# An antibody Fv against the helical surface of FliJ

The starting design is an antibody Fv whose loops lie across the helices of the flagellar protein FliJ from Listeriaceae. All structures and binding effects described here are computed, not measured.

Target sequence: MHDKDREIDSWNQRLRHVADDQYAKEREIRRQKQLLDEVDFVHNRNNRLFHELGSTWHRDREMAVFLDTQRHEYQRQHFHVVDGMEEEQVRMEREKRALIEKESDYYAARRKVELGGEQV

Starting design: VH: EVQLVQSGAEVKKPGSSVKVSCKASGGTLIGYLVSWVRQAPGQGLEWMGGIHPMYRITNYAQKFQGRVTITADESTSTAYMELSSLRSEDTAVYYCARTRFATGRGGSWGQGTLVTVSS VL: NFMLTQPHSVSESPGKTVTISCTRSSGSIRYSLFYWYQQRPGSAPTTVIYRRRLRASGVPDRFSGSIDSSSNSASLTISGLKTEDEADYYCQSYDYFTSLSVFGGGTKLTVL

Predicted structure:
């Protein structure tokens, strides 16, 4: 059937696009996880710095209060950054799942065309 | 893919001390929070304290302050928890767990160490 | 000091959805990390949710975590329940500024 072959080719093209979209999404998720590791590394170095500064200035009450205030503000800002990255990762994982479902739907639609619309 | 391997079960008398080890196999403790958690028979999980080995910073639950000491040996990738002045109510399975400090990402649990305190 | 309150037990049929709550008694959860653990009898706990909402590696996406600041609580939601989900579930909170941690009392999930 000429029209049947054309429609199958159309579904094959859609399936190739979905596979490309899945690959791109997986790459985004992998990069996000790498960024989280980098942020964690920087955070650990900054905490080490605040610990060393606290040890150096522990007998100067005004400096100790100042450093503790700066440490608290740093930790608050860092929490917001990581919280935003967490939300982005959740969004990406949901989008990946939707692409997998879309691929399944496309396979089912192509199968119906291959069978002339008869159920399997 | 890090395994946390804990030392074996122990039977102790009241008033004595116990020291449980937790070794990271196939990985490190550097850059991680190492926590100690216990579970009495039929009971829930109870946080005891934790250590950041890189910074040598420890935090203890108030309940255990003065009785618990948590240390780490970076060269052997091993953390230790020592609980002193043991009582019968300290009978529990003791777990170590490892997680990333800032992000809390991941987390491995040791297999647990049964400590029995009986006369 | 604060406490985390969980229901003692919950039950639901296979294929259904269950939500296990974890309510903090005092102080805002705004800057707290939350973890959820699954524990089967005789086994060490395993991490299901870390930080607040992130699934641990290998955890099915039918497990999800959420935070509700207005009720000062965290929740674990399990959809499409399977008999293998029958276990004890614990929440844990780390206070990001004090570094203190507390576990909830645990919830026994029965899948009927």
């Amino acid at each position: 059937m000429h029209d049947k072959d054309r429609e199958i080719d159309s579904w094959n093209q859609r399936l190739r696009h979905v596979a490309d979209d899945q690959y791109a999404k997986e790459r985004e998720i992998r990069r996000q996880k790498q960024l989280l590791d980098e942020v964690d590394f920087v955070h650990n170095r900054n905490n080490r710095l605040f610990h060393e500064l606290g040890s150096t200035w522990h007998r100067d009450r005004e400096m100790a209060v100042f450093l503790d205030t700066q440490r608290h503000e740093y930790q608050r800002q860092h929490f917001h950054v990581v919280d935003g990255m967490e939300e982005e990762q959740v969004r990406m994982e949901r989008e990946k799942r939707a692409l997998i479902e879309k691929e399944s739907d496309y396979y089912a639609a192509r199968r119906k065309v291959e069978l002339g619309g008869e159920q399997v | 893919e890090v395994q946390l391997v804990q030392s074996g079960a122990e039977v102790k008398k009241p008033g004595s001390s116990v020291k449980v080890s937790c070794k990271a196999s196939g990985g490190t403790l550097i850059g991680y929070l190492v926590s100690w958690v216990r579970q009495a028979p039929g009971q829930g999980l109870e946080w005891m304290g934790g250590i950041h080995p890189m910074y040598r910073i420890t935090n203890y639950a108030q309940k255990f302050q003065g009785r618990v000491t948590i240390t780490a040996d970076e060269s052997t990738s091993t953390a230790y928890m020592e609980l002193s002045s043991l009582r019968s109510e300290d009978t529990a399975v003791y777990y170590c767990a490892r997680t990333r400090f800032a992000t809390g990402r991941g987390g491995s649990w040791g297999q647990g160490t049964l400590v029995t305190v009986s006369s | 000091n604060f406490m985390l309150t969980q229901p003692h037990s919950v039950s639901e049929s296979p294929g259904k959805t269950v939500t296990i709550s974890c309510t903090r008694s005092s102080g805002s959860i705004r800057y707290s990390l939350f973890y959820w653990y699954q524990q089967r009898p005789g086994s060490a706990p395993t991490t299901v949710i870390y930080r607040r909402r992130l699934r641990a590696s290998g955890v099915p996406d039918r497990f999800s975590g959420s935070i509700d600041s207005s009720s000062n609580s965290a929740s674990l939601t399990i959809s499409g329940l399977k008999t293998e989900d029958e276990a004890d579930y614990y929440c844990q909170s780390y206070d990001y500024f004090t570094s203190l941690s507390v576990f909830g009392g645990g919830t026994k999930l029965t899948v009927l």

The prefixes H: and L: mark the binder's heavy and light chains, and target residues have no prefix. Numbering runs sequentially along each chain.

The heavy chain covers the region around D40. In CDR-H3, the backbones of H:A102 and H:T103 hydrogen-bond to D40, while H:R100 and H:R105 form salt bridges with D37. The light chain gathers around F79, with L:Y31, L:L33 and L:Y96 against its ring, and CDR-L2 extends arginines toward E86 and E87. Each design below alters the best sequence so far, called the parent sequence.

## CDR-H3 and the surrounding loops

Design 1 combines H:Y55N in CDR-H2, H:R100Q in CDR-H3 and L:F97R in CDR-L3. Benchmarked against the parent sequence, it ranks lower for predicted binding. In the parent, H:Y55 rests on N44 and R48, H:R100 pairs with D37, and L:F97 lies against H72 and Q75. The variant cannot be placed reliably on the target. Losing aromatic surface is a plausible cause, but no single swap can be blamed.

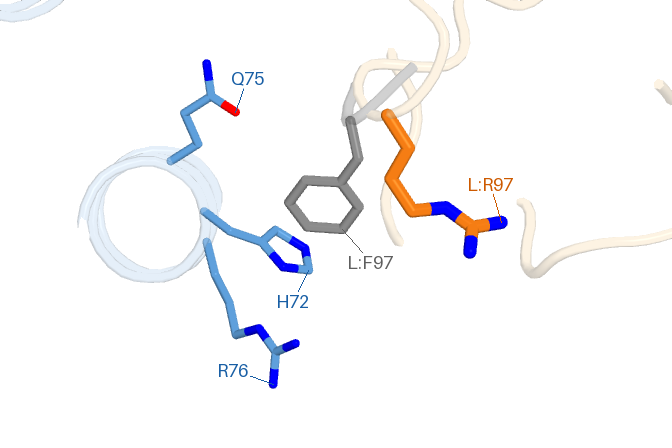
L:F97R, laid onto the parent's pose near H72, Q75 and R76, with the old side chain gray, the new one orange and target residues blue. Only one of the repeated predictions is pictured each time, with dashes for its possible hydrogen bonds; the text counts only contacts that most of the models share.

Design 2 makes the swaps H:G31E in CDR-H1, H:R100K and L:S32T in CDR-L1. In the model, they leave the binder about as sticky toward the target as before. Old and new residues alike only graze D40 and N44 at H:31, and F79 at L:32. The lysine stays against D40 without the salt bridge to D37, while H:Y55 gains a hydrogen bond to N44. That bridge may be dispensable, or its loss offset. The parent stays unchanged.

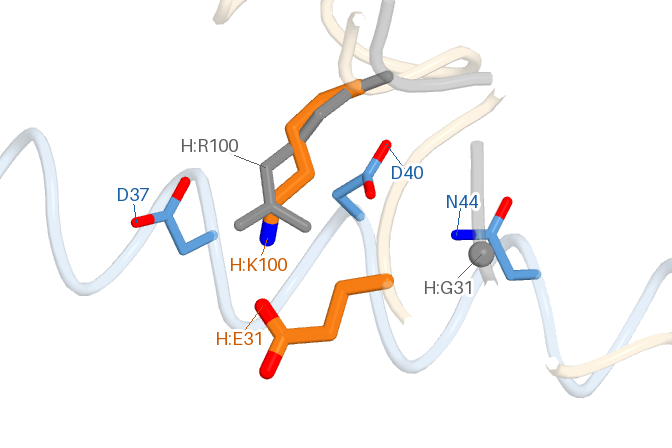
H:R100K and H:G31E with target residues D37, D40 and N44.

Design 3 carries H:F101A in CDR-H3, and the prediction is, in a word, better. The phenylalanine leans on N44, whereas alanine scarcely reaches D40 or N44. Elsewhere, the backbone of H:G31 gains a hydrogen bond to N44, and H:R105 settles against K33. Removing the bulky ring may let neighboring residues seat more closely. This design becomes the parent sequence.

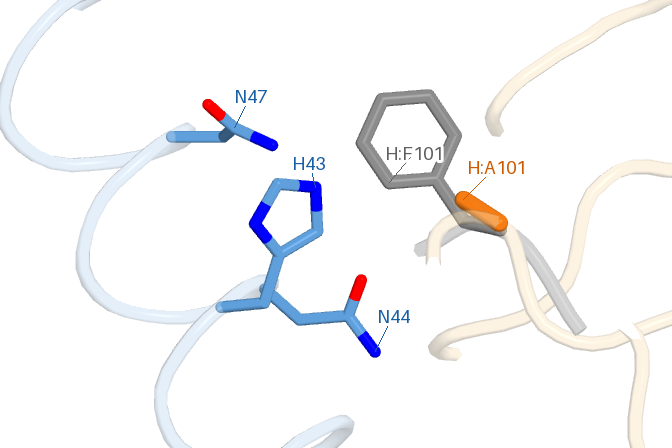
H:F101A with target residues H43, N44 and N47.

Design 4 introduces H:T103K in the same loop. Versus the parent sequence, it is expected to be the weaker binder. The threonine touches L36 while its backbone hydrogen-bonds to D40, and the lysine variant has no dependable bound structure. Although a positive charge might seem suited to this acidic patch, the site probably lacks room for so long a side chain.

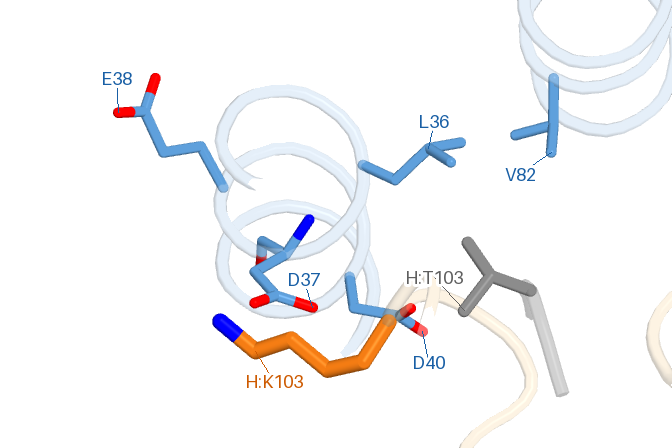
H:T103K, laid onto the parent's pose among L36, D37, E38, D40 and V82.

Design 5 joins H:R105G in CDR-H3 to L:Y31D and L:S32R in CDR-L1. With these swaps, the binder is predicted to grip the target less well. In the parent, H:R105 contacts K33 and pairs with D37, L:Y31 covers R76, F79 and H80, and L:S32 skims F79. The variant's placement is uncertain, but glycine cannot make the salt bridge and aspartate lacks the tyrosine's broad face, so both chains may suffer.

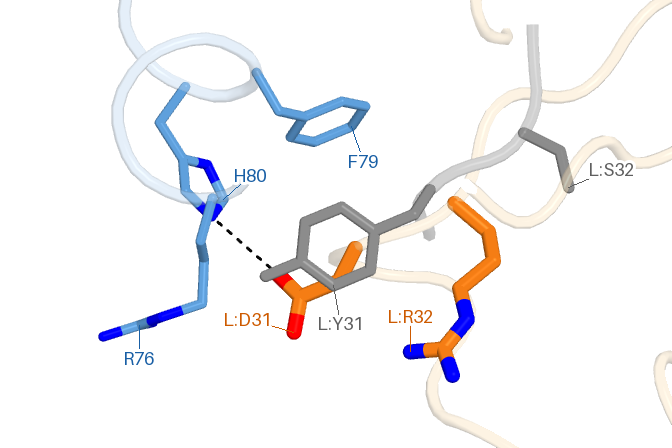
L:Y31D and L:S32R with target residues R76, F79 and H80.

Design 6 takes H:R105G alone, and its computed binding trails that of the parent sequence. No trustworthy pose emerges. This swap is thus unfavorable by itself, probably because arginine supplies both a charge for D37 and a long aliphatic stem to lay against K33. The parent keeps its arginine.

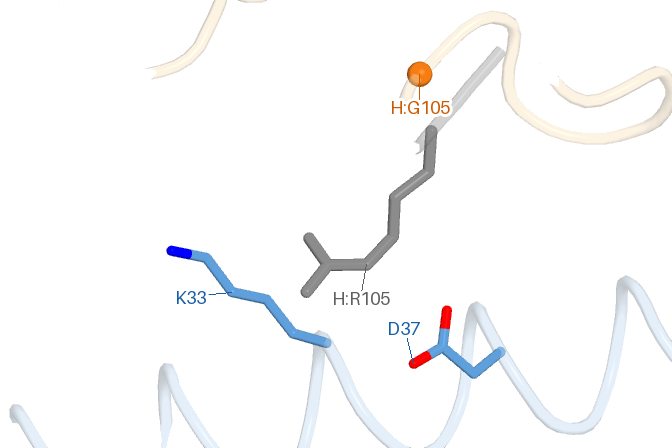
H:R105G with target residues K33 and D37.

## The light-chain loops and their heavy-chain partners

Design 7 makes the CDR-L1 swap L:Y31H. Set against the parent sequence, it ranks lower for modelled binding. Tyrosine spans R76, F79 and H80 and hydrogen-bonds to H80, while the histidine variant finds no convincing position. Histidine is also aromatic and can form hydrogen bonds, so the result suggests that tyrosine's greater reach or more hydrophobic ring matters.

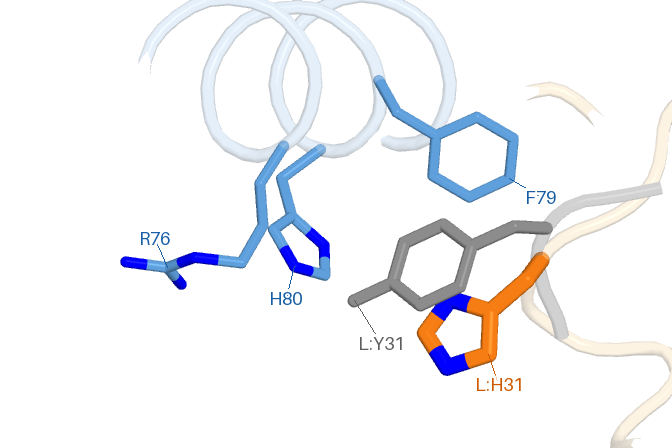
L:Y31H with target residues R76, F79 and H80.

In design 8, L:L54Y in CDR-L2 is predicted to render the binder less sticky toward the target. Leucine fits against E86 and Q89, presumably along the carbon portions of their side chains. The variant's contacts cannot be assigned with confidence, but a larger, rigid ring may not fit the same space.

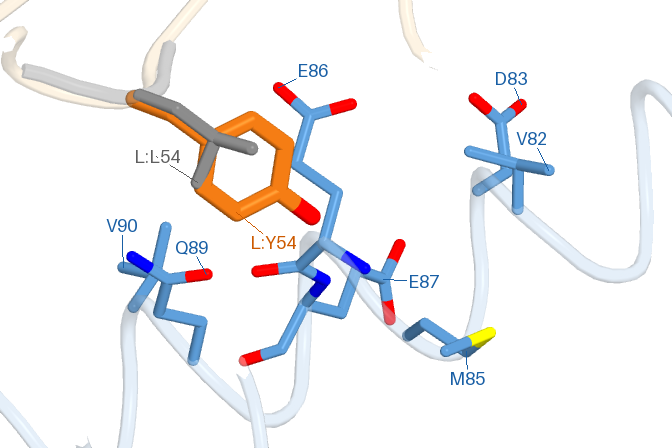
L:L54Y, laid onto the parent's pose beside V82, D83, M85, E86, E87, Q89 and V90.

Design 9 brings together H:Y55P, L:S32T and, in CDR-L2, L:R52P. The computed verdict, in a word, is worse. In the current parent, H:Y55 lies on N47 and R48, L:S32 grazes F79, and L:R52 only brushes F79, D83 and E86. How the variant docks is unresolved. The prolines may distort their loops, and the tyrosine ring is gone, but these effects cannot be separated. Design 3 remains the parent.

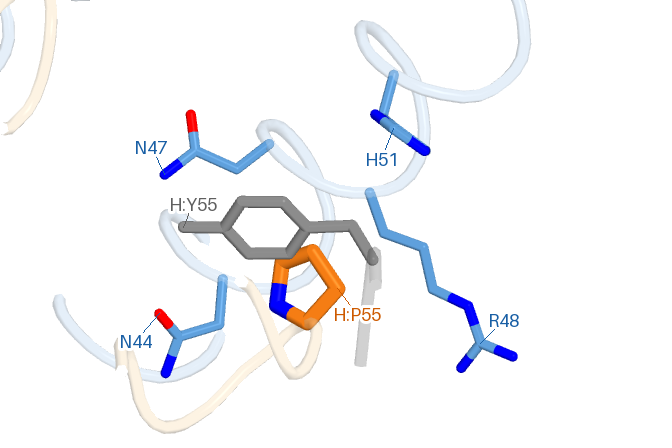
H:Y55P with target residues N44, N47, R48 and H51.

Design 10 combines H:R100G, L:S32N and, in CDR-L3, L:Y96H. Versus the parent sequence, it is predicted to be a far stronger binder. In this parent, H:R100 rests on D40 with no bridge to D37, so glycine, which hardly meets D40, may sacrifice little. L:N32 stays as marginal to F79 as the serine. L:H96 keeps the tyrosine's contact with Q75 and F79 but trades a hydrogen bond to H78 for one to the Q75 backbone. H:R105 also gains a hydrogen bond to the K33 backbone.

A more adaptable CDR-H3 and a better-fitting CDR-L3 could both contribute, though no swap is isolated. All three pass into the new parent sequence.

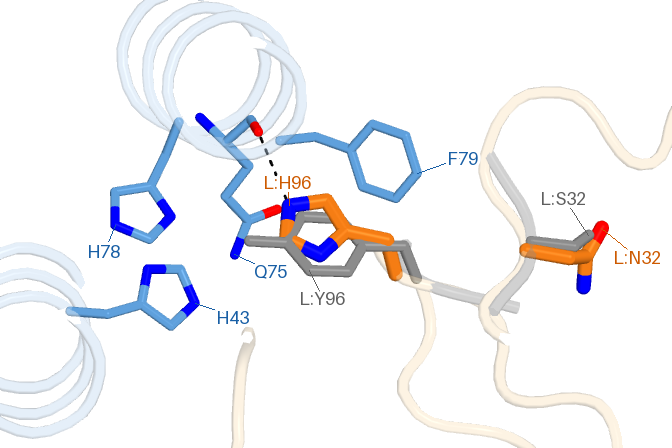
L:Y96H and L:S32N with target residues H43, Q75, H78 and F79.

## CDR-H1, the light-chain framework and CDR-L3

With H:G31N in CDR-H1, design 11 is predicted to grip the target far worse. The glycine backbone hydrogen-bonds to N44, whereas asparagine meets F41 in a shifted pose. New contacts join H:H52 to F41, H:I57 to R48 and L:R51 to L36, but H:M54 leaves N44 and R45, and H:Y55 leaves N44. Glycine appears to permit a close approach here. Design 2 tolerates glutamate at this position, perhaps because its parent has no such backbone bond to lose.

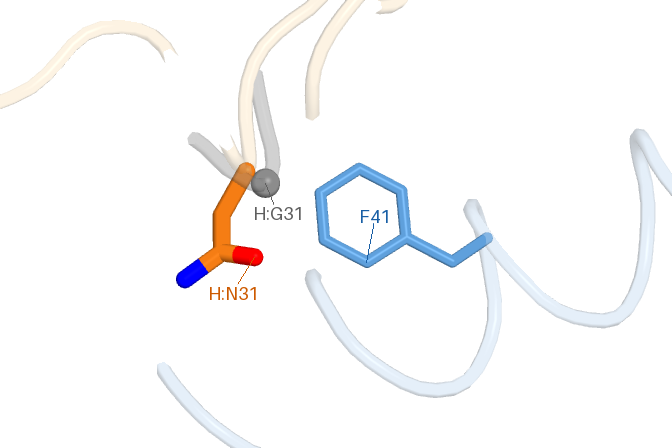
H:G31N near target residue F41, with the old binder laid onto the new pose.

Design 12 places L:Y50E in the framework, and its predicted binding falls far behind that of the parent sequence. The tyrosine makes only glancing contact with L36, and the variant yields no credible pose. The contacts do not explain so large a loss, although the ring may support the neighboring loops.

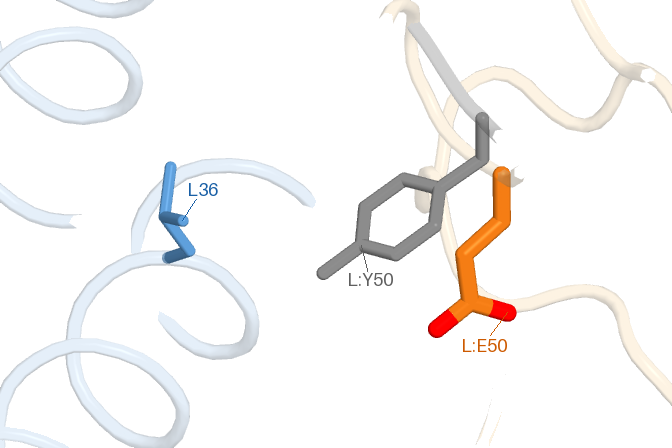
L:Y50E with target residue L36.

Design 13 carries L:F97E in CDR-L3. Compared with the parent sequence, it ranks far lower for computed binding. Phenylalanine lies across H72, Q75 and R76, and glutamate exchanges this for a salt bridge with R71. L:R51 gains a bridge to D40 and H:Y55 reaches R45, but H:M54 loses N44 and R45, and H:A102 loses H43. The new charge pairs apparently cannot replace the lost packing, a reading consistent with design 1, where arginine replaces the same ring. Design 10 remains the parent.

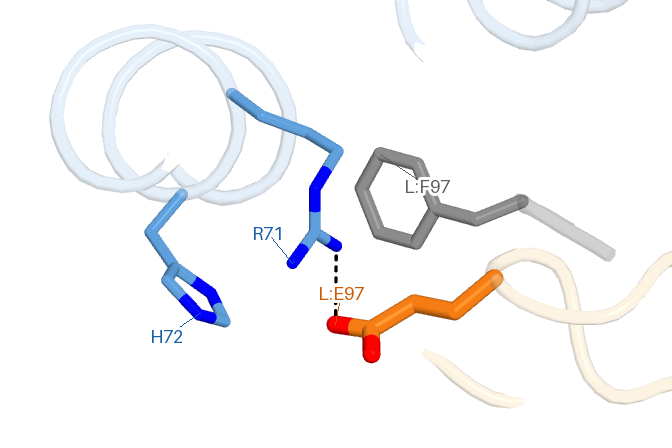
L:F97E near R71 and H72, with the old binder laid onto the new pose.

In design 14, L:Y94R in CDR-L3 renders the modelled binder stickier toward the target. Neither residue makes a steady target contact. Elsewhere, H:Y55 gives up N44 and gains H51, and L:R51 comes to rest on F79. The benefit is presumably indirect, perhaps through loop shape, and the swap is kept.

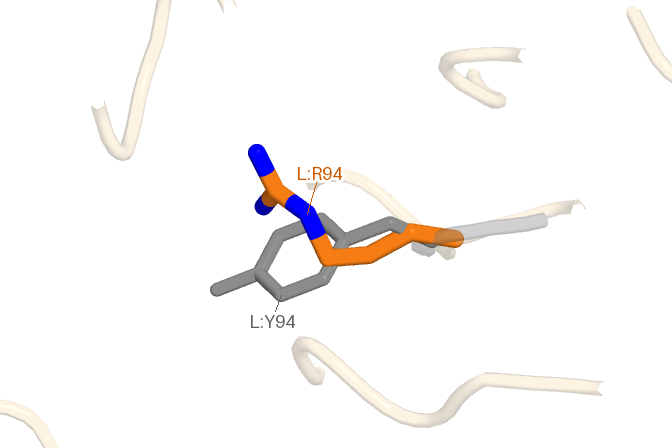
L:Y94R, with no target residue close enough to be drawn.

## The interface as a whole

Design 14 is the best overall, with predicted binding far better than that of the start and a confidently modelled interface. It carries H:R100G, H:F101A, L:S32N, L:Y94R and L:Y96H.

Final design: VH: EVQLVQSGAEVKKPGSSVKVSCKASGGTLIGYLVSWVRQAPGQGLEWMGGIHPMYRITNYAQKFQGRVTITADESTSTAYMELSSLRSEDTAVYYCARTGAATGRGGSWGQGTLVTVSS VL: NFMLTQPHSVSESPGKTVTISCTRSSGSIRYNLFYWYQQRPGSAPTTVIYRRRLRASGVPDRFSGSIDSSSNSASLTISGLKTEDEADYYCQSRDHFTSLSVFGGGTKLTVL

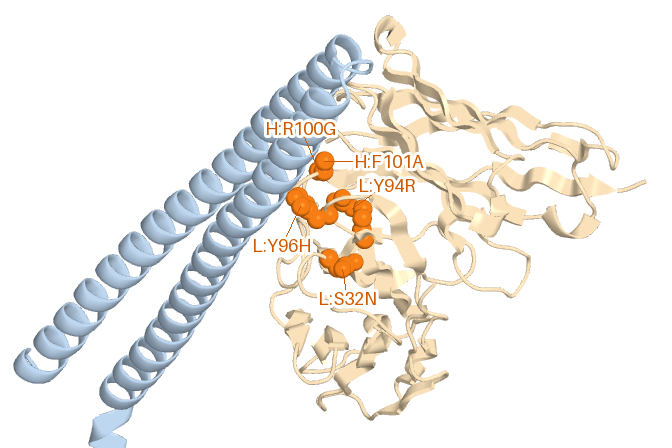
The final complex, with the target pale blue, the binder pale orange and side chains that differ from the start as orange spheres.

Along the target's K33 to H51 stretch, the predictions favor compact residues that bring the binder's backbone close: glycine at H:31 for N44, alanine at H:101, and H:A102 and H:T103 against D40. Arginine at H:105 serves D37, while H:M54 and H:Y55 cover the surface around R48.

Along H72 to E93, they favor aromatic packing from L:Y31 and L:F97, and leucine at L:54. L:H96 lies against F79, though its benefit is seen only together with H:G100 and L:N32. The arginines L:R51, L:R53 and L:R55, never varied here, complement the acidic row of D83, E86 and E93.

The predictions argue against added bulk at H:31, H:101, H:103 or L:54 in this pose, against removing H:R105 or shrinking L:Y31, and against glutamate at L:50 or L:97. Even on this highly charged target, they favor preserving close packing and backbone hydrogen bonds over trading them for new salt bridges.